Scientist: The target is a DUF951 domain-containing protein from a Chloroflexota bacterium, possibly just one domain of it. Its site combines strands and loops, and the binder is an antibody Fv, numbered sequentially along each chain.

Target sequence: MPHESRKDRRRDLPKDRPKDREVVPFEVGDTVVLRKPHPCGSSEWKVYRIGADIGLLCSGCRRRVMLERPIVQRRMKSRTPVKS

Starting design: VH: EVQLQESGPSLVKPSQTLSLTCSVTGDSISEQLWSWIRKFPGNKLEYMGYILTENVTGYHPSLKSRISITRDTSKNQYYLQLNSVTTEDTATYYCARDEEEYWGQGTSVTVSS VL: DIVLTQSPATLSVTPGDSVSLSCRASQSVLKRLHWYQQKSHESPRLLIKYASTRESGIPSRFSGSGSGTDFTLSINSVETEDFGMYFCQQDFKYPPTFGGGTKLEIK

Predicted structure:
């Protein structure tokens, strides 16, 4: 299991941050593209767990991380809901 | 302790669907990432795909159009379905856990008329 | 896909010899390179993970080294139970891929 990292410092994001107060309705199976790519080169993640933190599985290498919901929402470029 | 066992047909006709079961004991399948891997004649290994939850799966790009991996947590089993098989799908099929530290014994499948 | 090229294809040795098996990746996989042994009629057995970490229960005569694109599995003083196939595998970038294998056989 990958360790959750606390090295990321919180910062004020640019003034064009949309919807930082809006709760994103993540579902297990959603695809999330984050702004910063994983070291394997992929920016695409699958949501595998929802709770106080969001569990993300890297689509590029199968590495798993847990990130706080506000961090995921701030770093997300896009979300594609799971297809049932 | 942790044991994986493949089961299913040993002979499948071309164009049919190959269906295999992995039965797991000594661990709960709901807590881990589970994979299918196959070994072709000539000792070539191919990672086929994984399941972590019902909605979180990943498949080898060359198989994506015809593979499905599912699970039944109440039976502690997970499954491989490979559609439209050809003779090139003849291989020994293995189930494996997580980062492939536990493997099943393998099951030999021949695709032949 | 990341291609892993193993060499040599076959090593013929006498028990007691020391050997090195090579695995080269088509692009860097950092240290996410793992070594497996597969004997006849058995499933693969993990020997070395993350290039150099021996899996629990693996004899100390097995060791791994390398990072990036160039990796080596070393067996110091081969024993009779060591004959069989050896595969490297990367899981740095999806899909995980395996090398073509090196057969270690008795001379």
């Amino acid at each position: 299991m990958p360790h959750e990292s606390r090295k990321d410092r919180r910062r004020d994001l640019p003034k064009d941050r949309p919807k930082d107060r809006e709760v994103v309705p993540f579902e297990v199976g959603d695809t999330v593209v984050l702004r910063k790519p994983h070291p394997c080169g992929s920016s695409e993640w699958k949501v595998y767990r929802i709770g106080a933190d969001i569990g993300l599985l890297c689509s590029g290498c199968r590495r798993r991380v847990m990130l706080e919901r506000p961090i995921v929402q701030r770093r997300m470029k896009s979300r594609t809901p799971v297809k049932s | 302790e942790v044991q994986l066992q493949e089961s299913g047909p040993s002979l499948v006709k071309p164009s049919q669907t190959l269906s295999l079961t992995c039965s797991v004991t000594g661990d709960s399948i709901s807590e881990q990432l589970w994979s299918w891997i196959r070994k072709f004649p000539g000792n070539k290994l191919e990672y086929m795909g994984y399941i972590l939850t019902e909605n979180v799966t990943g498949y080898h790009p060359s198989l994506k159009s015809r593979i499905s991996i599912t699970r039944d947590t109440s039976k502690n089993q997970y499954y491989l379905q490979l559609n439209s098989v050809t003779t090139e799908d003849t291989a020994t099929y293995y189930c494996a856990r997580d980062e492939e530290e536990y493997w099943g014994q393998g099951t030999s499948v021949t695709v032949s008329s | 896909d990341i291609v892993l090229t193993q060499s040599p294809a076959t090593l013929s040795v006498t028990p007691g010899d020391s050997v090195s098996l090579s695995c080269r990746a088509s692009q860097s996989v950092l240290k996410r390179l793992h070594w497996y042994q597969q004997k006849s009629h058995e499933s693969p057995r993990l020997l070395i993970k993350y290039a150099s970490t021996r899996e629990s229960g693996i004899p100390s005569r097995f060791s791994g080294s390398g990072s990036g694109t160039d990796f080596t599995l070393s067996i110091n003083s081969v024993e009779t139970e060591d004959f069989g196939m050896y595969f490297c595998q990367q899981d740095f970038k999806y899909p995980p891929t395996f090398g073509g294998g090196t057969k270690l056989e008795i001379k």

How do they meet?

Colleague: Every structure and outcome here is computed, and none rests on a binding measurement. The target's R62 is surrounded by heavy-chain Y47, Y50 and E100 and light-chain D91, Y94 and P96, while its R64 pairs with heavy-chain D98. Heavy-chain CDR-H2 covers the target's V28, Y48, L57 and V82.

Scientist: What does heavy-chain L52W do?

Colleague: Predicted affinity decreases sharply. The leucine nestles against the target's Y48, L57 and R64, whereas the mutant cannot be placed reliably. Tryptophan's double ring may be too large here.

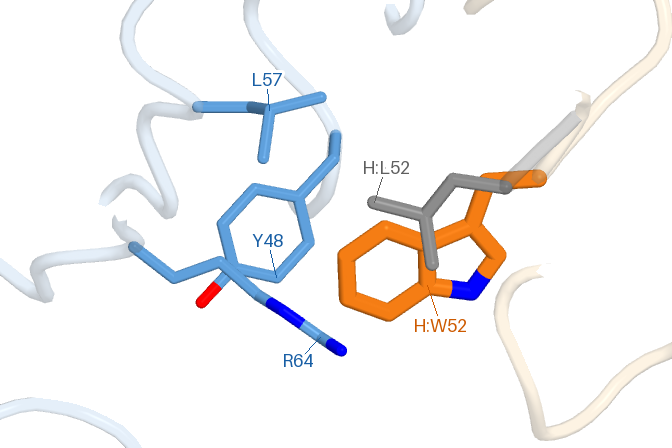
Heavy-chain L52W near the target's Y48, L57 and R64, with the old side chain gray, the new one orange and target residues blue. These views use one predicted model apiece and draw its polar contacts as dashes; some don't hold up in repeat predictions, and the text doesn't count them.

Scientist: And heavy-chain L33F?

Colleague: It scores below the starting design. Leucine only grazes the target's R62, while phenylalanine presses against L57, R62 and R64. However, heavy-chain D98 and E100 lose their salt bridges, so the ring may disturb the charge pairing.

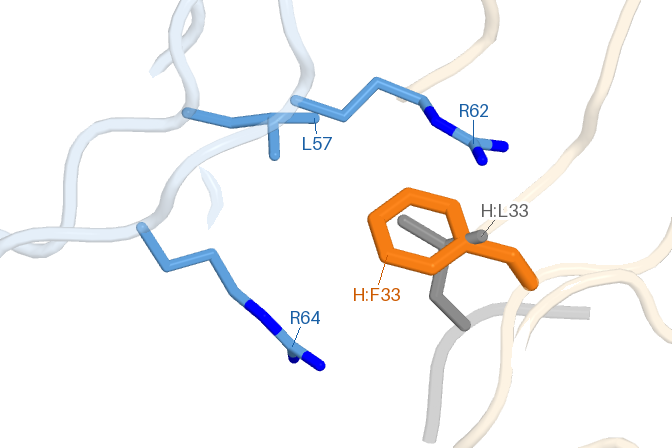
Heavy-chain L33F with the target's L57, R62 and R64.

Scientist: How does heavy-chain L52Y fare?

Colleague: Predicted affinity is essentially unchanged, so leucine stays. Tyrosine keeps the target's Y48 and R64 but loses L57. A single ring apparently fits, without any advantage.

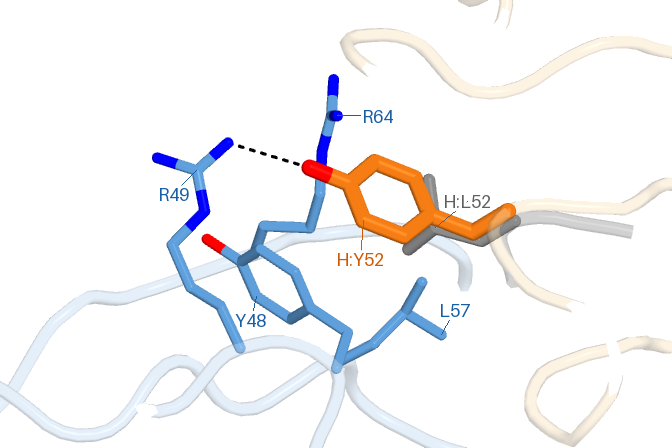
Heavy-chain L52Y with the target's Y48, R49, L57 and R64.

Scientist: What about light-chain K93W?

Colleague: It is predicted to diminish binding greatly. This CDR-L3 lysine merely brushes the target's C40, G60 and C61, and tryptophan leaves no dependable pose. Perhaps those loops cannot accommodate a rigid, bulky group.

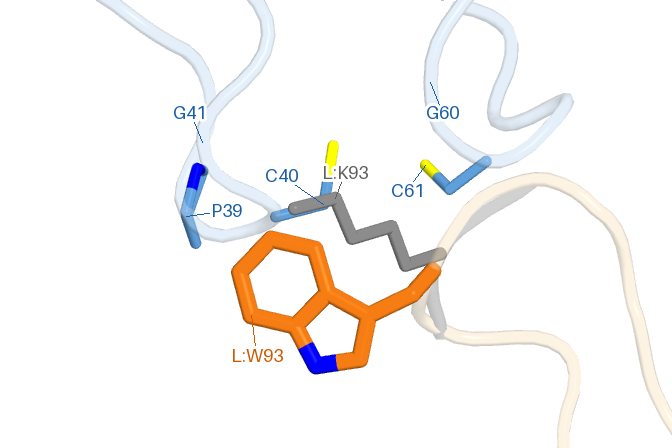
Light-chain K93W, overlaid on the earlier design's pose, with the target's P39, C40, G60 and C61.

Scientist: What happens with light-chain Y94F?

Colleague: Predicted affinity increases, making this mutant the running best. The residue keeps its backbone hydrogen bond to the target's G60 and its packing on R62, though no longer on G60. Heavy-chain V56 gains the target's K46, and heavy-chain E99 pairs with R63. The hydroxyl seems dispensable, and the benefit may be indirect.

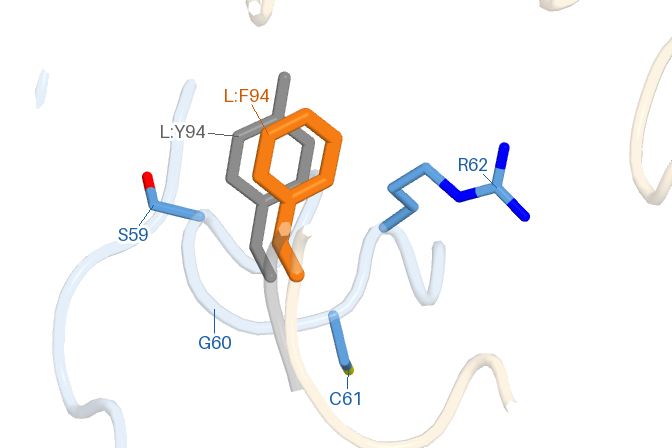
Light-chain Y94F with the target's G60, C61 and R62.

Scientist: And light-chain L30F on that background?

Colleague: It scores level with the running best and is dropped. The CDR-L1 leucine hardly reaches the target's P39, and phenylalanine finds no lasting contact, suggesting a peripheral position.

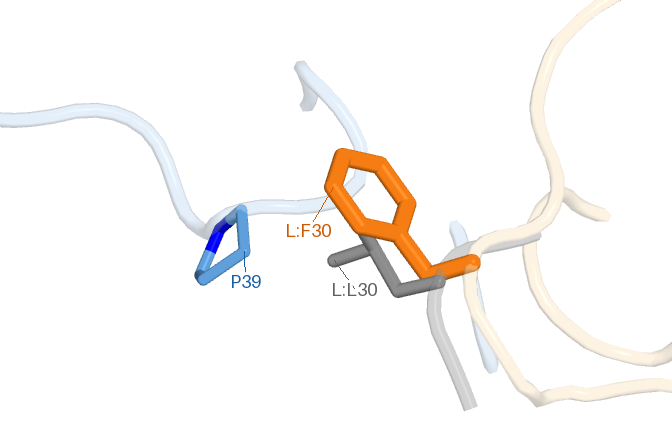
Light-chain L30F with the target's P39.

Scientist: What if heavy-chain L33F comes with light-chain F94I?

Colleague: The pair scores far below the running best. No trustworthy pose emerges to show what becomes of the light-chain contacts with the target's G60 and R62. L33F is already unfavorable alone, but isoleucine's share is unclear.

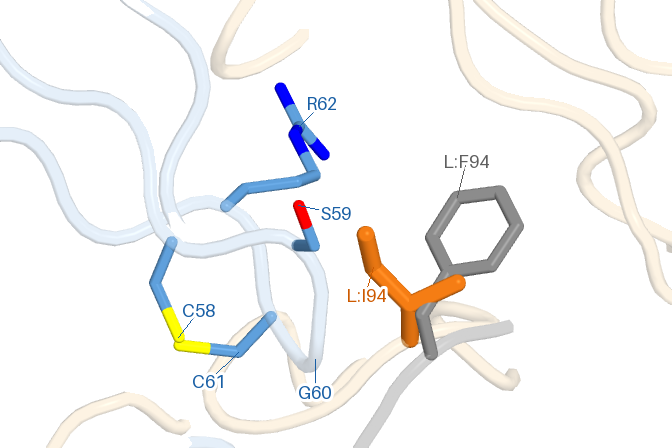
Light-chain F94I with the target's G60, C61 and R62.

Scientist: How about light-chain F92H?

Colleague: This substitution is predicted to boost binding and joins the running best. Phenylalanine lies against the target's P39 and C40, while histidine keeps only C40, which light-chain K93 now also meets. Heavy-chain E99 lets go of R63. A smaller, more polar ring may suit this loop, though the contacts don't clearly explain the gain.

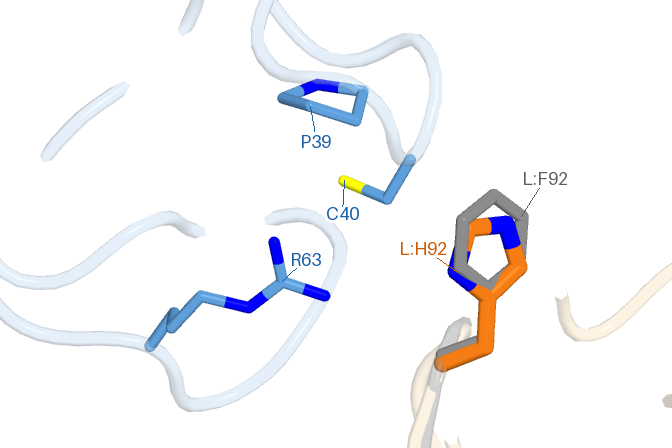
Light-chain F92H with the target's P39, C40 and R63.

Scientist: And heavy-chain Q32H together with heavy-chain N55F?

Colleague: That mutant scores above the running best, and both substitutions carry forward. Position 32 only skims the target's R64 either way. At 55, asparagine meets V82 alone, whereas phenylalanine spans V28 and V82. Heavy-chain E99 also gains a salt bridge to R64. Covering the valines plausibly helps, but neither substitution is isolated.

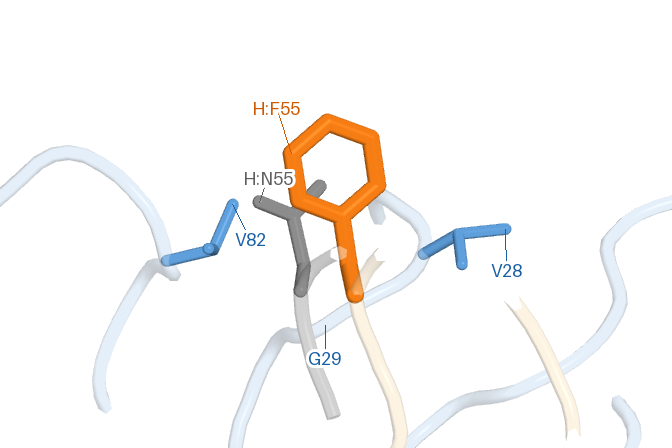
Heavy-chain N55F with the target's V28, G29 and V82.

Scientist: What comes of heavy-chain D98H with light-chain D91H?

Colleague: Predicted affinity decreases steeply. The aspartates form salt bridges with the target's R64 and R62, respectively. Heavy-chain H98 instead hydrogen-bonds to R62, light-chain H91 makes only faint contact, and heavy-chain E99 loses R64. Mostly neutral histidines are probably poor replacements for acids facing arginines.

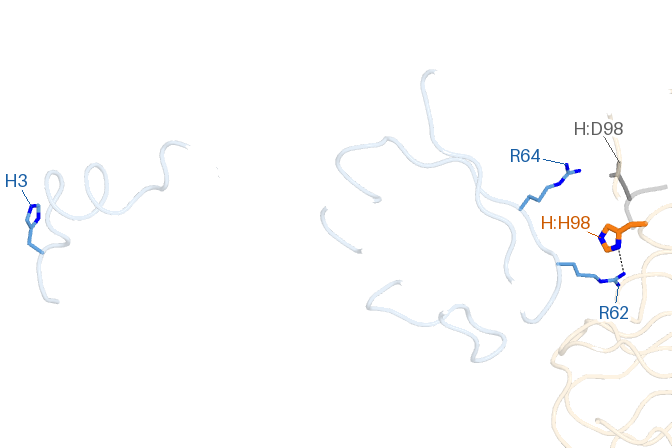
Heavy-chain D98H with the target's H3, R62 and R64.

Scientist: What does heavy-chain E100D do?

Colleague: It is predicted to diminish binding. Glutamate forms a salt bridge with the target's R62, but aspartate holds no stable contact, and light-chain D91 loses its bridge too. With the charge unchanged, the shorter reach is the likely cause.

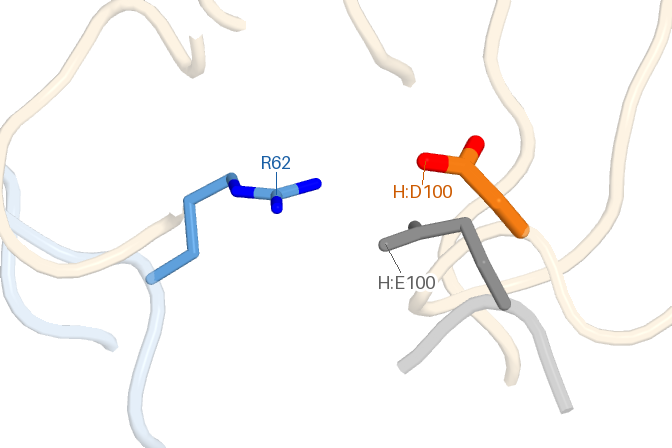
Heavy-chain E100D with the target's R62.

Scientist: And heavy-chain F55L?

Colleague: Predicted affinity holds steady, so phenylalanine remains. Leucine keeps the target's V28 and gives up V82, suggesting that a ring is not essential here.

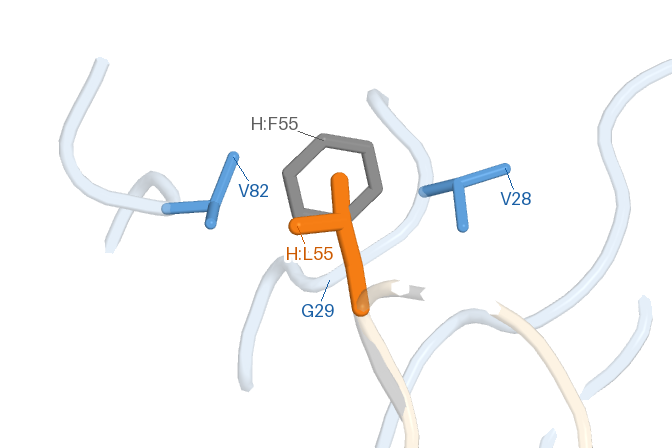
Heavy-chain F55L with the target's V28, G29 and V82.

Scientist: How does light-chain P96R fare?

Colleague: It scores far below the running best. Proline rests against the target's R62, and arginine puts a positive charge beside it. Heavy-chain E99 switches from R64 to R62, and heavy-chain Y47 stops packing on R62. Repulsion and crowding probably both contribute.

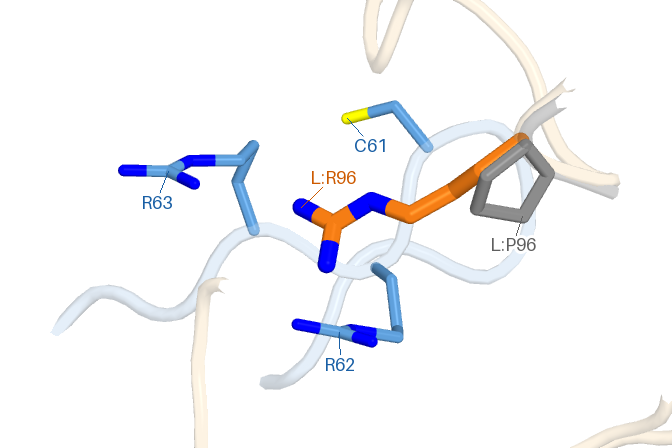
Light-chain P96R with the target's C61, R62 and R63.

Scientist: What about heavy-chain D98A with light-chain L30N?

Colleague: Together they are predicted to diminish binding. Alanine cannot keep the salt bridge to the target's R64, and heavy-chain E99 loses its own as well. Asparagine gives up only a glancing contact with P39. The missing acid is the likelier cause, though the substitutions aren't separated.

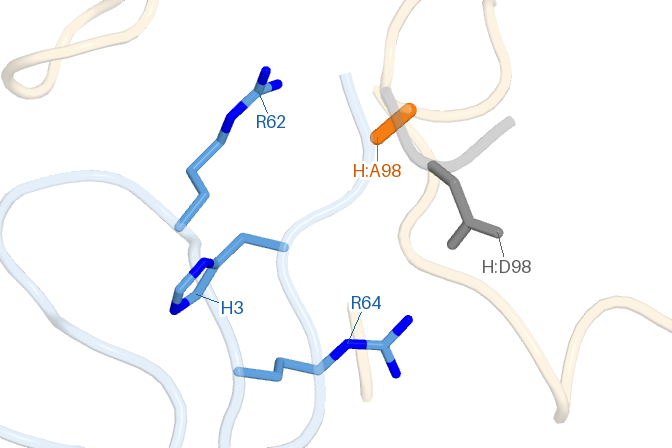
Heavy-chain D98A with the target's H3, R62 and R64.

Scientist: And heavy-chain L33Y?

Colleague: Predicted affinity decreases greatly. Leucine sits lightly by the target's L57, R62 and R64, whereas tyrosine leans on both arginines, and heavy-chain L52 and E99 lose R64. Like phenylalanine, the ring seems to displace more useful contacts.

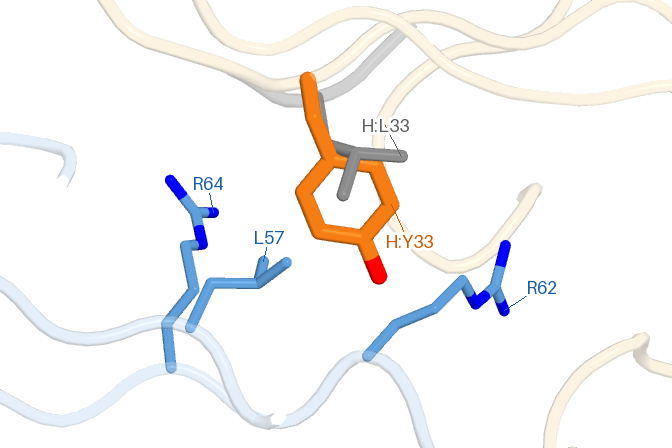
Heavy-chain L33Y with the target's L57, R62 and R64.

Scientist: What happens with light-chain Y50S and light-chain F94I?

Colleague: The mutant scores about even with the running best, and neither is kept. Position 50 has no consistent target contact either way. Isoleucine retains the backbone bond to the target's G60 and packs against G60, C61 and R62. That points toward heavy-chain L33F in the earlier pairing, although the backgrounds differ.

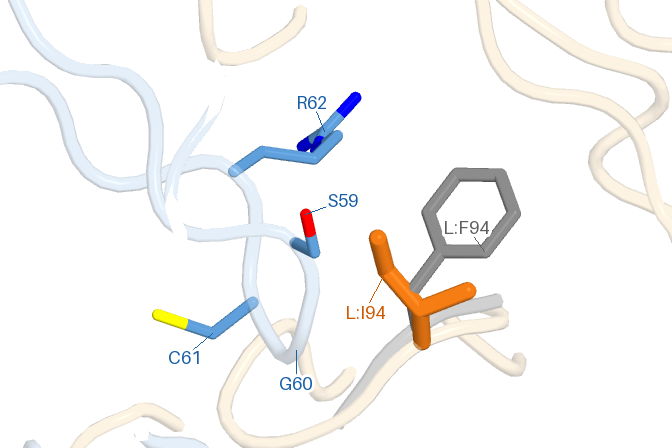
Light-chain F94I with the target's G60, C61 and R62.

Scientist: And heavy-chain F55Y with light-chain D91Q?

Colleague: Predicted binding barely moves, so the running best stands. Tyrosine still covers the target's V28 and V82, and glutamine replaces the salt bridge to R62 with a hydrogen bond. A neutral partner may suffice there, unless the substitutions offset each other.

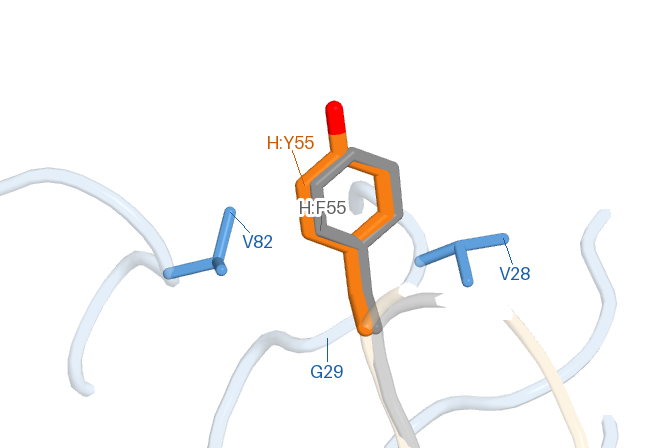
Heavy-chain F55Y with the target's V28, G29 and V82.

Scientist: Which design is best overall?

Colleague: The one carrying heavy-chain Q32H and N55F with light-chain F92H and Y94F. It scores far above the start, with moderate confidence in its predicted interface.

Final design: VH: EVQLQESGPSLVKPSQTLSLTCSVTGDSISEHLWSWIRKFPGNKLEYMGYILTEFVTGYHPSLKSRISITRDTSKNQYYLQLNSVTTEDTATYYCARDEEEYWGQGTSVTVSS VL: DIVLTQSPATLSVTPGDSVSLSCRASQSVLKRLHWYQQKSHESPRLLIKYASTRESGIPSRFSGSGSGTDFTLSINSVETEDFGMYFCQQDHKFPPTFGGGTKLEIK

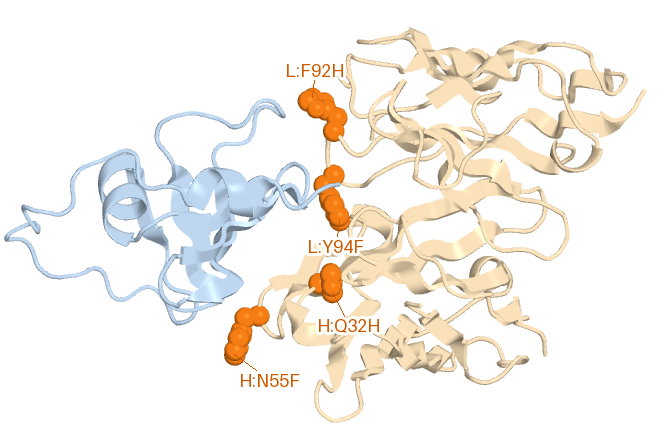
The final complex, with the target pale blue, the binder pale orange and side chains that differ from the start as orange spheres.

Scientist: So what does this target want from a binder?

Colleague: The predictions favor acids facing its arginines: heavy-chain D98 and E99 at R64, and the longer glutamate at heavy-chain 100 for R62. Heavy-chain Y47 and Y50 and light-chain P96 enclose R62, joined by aspartate or perhaps glutamine at light-chain 91.

They also favor leucine or tyrosine at heavy-chain 52 by the target's Y48, and hydrophobic cover from heavy-chain 55 over V28. On the light chain, histidine at 92 suits the target's C40 loop, and a nonpolar residue at 94 packs on R62 while its backbone bonds to G60. They disfavor aromatic rings at heavy-chain 33, tryptophan at heavy-chain 52 or light-chain 93, and an added positive charge beside the target's R62.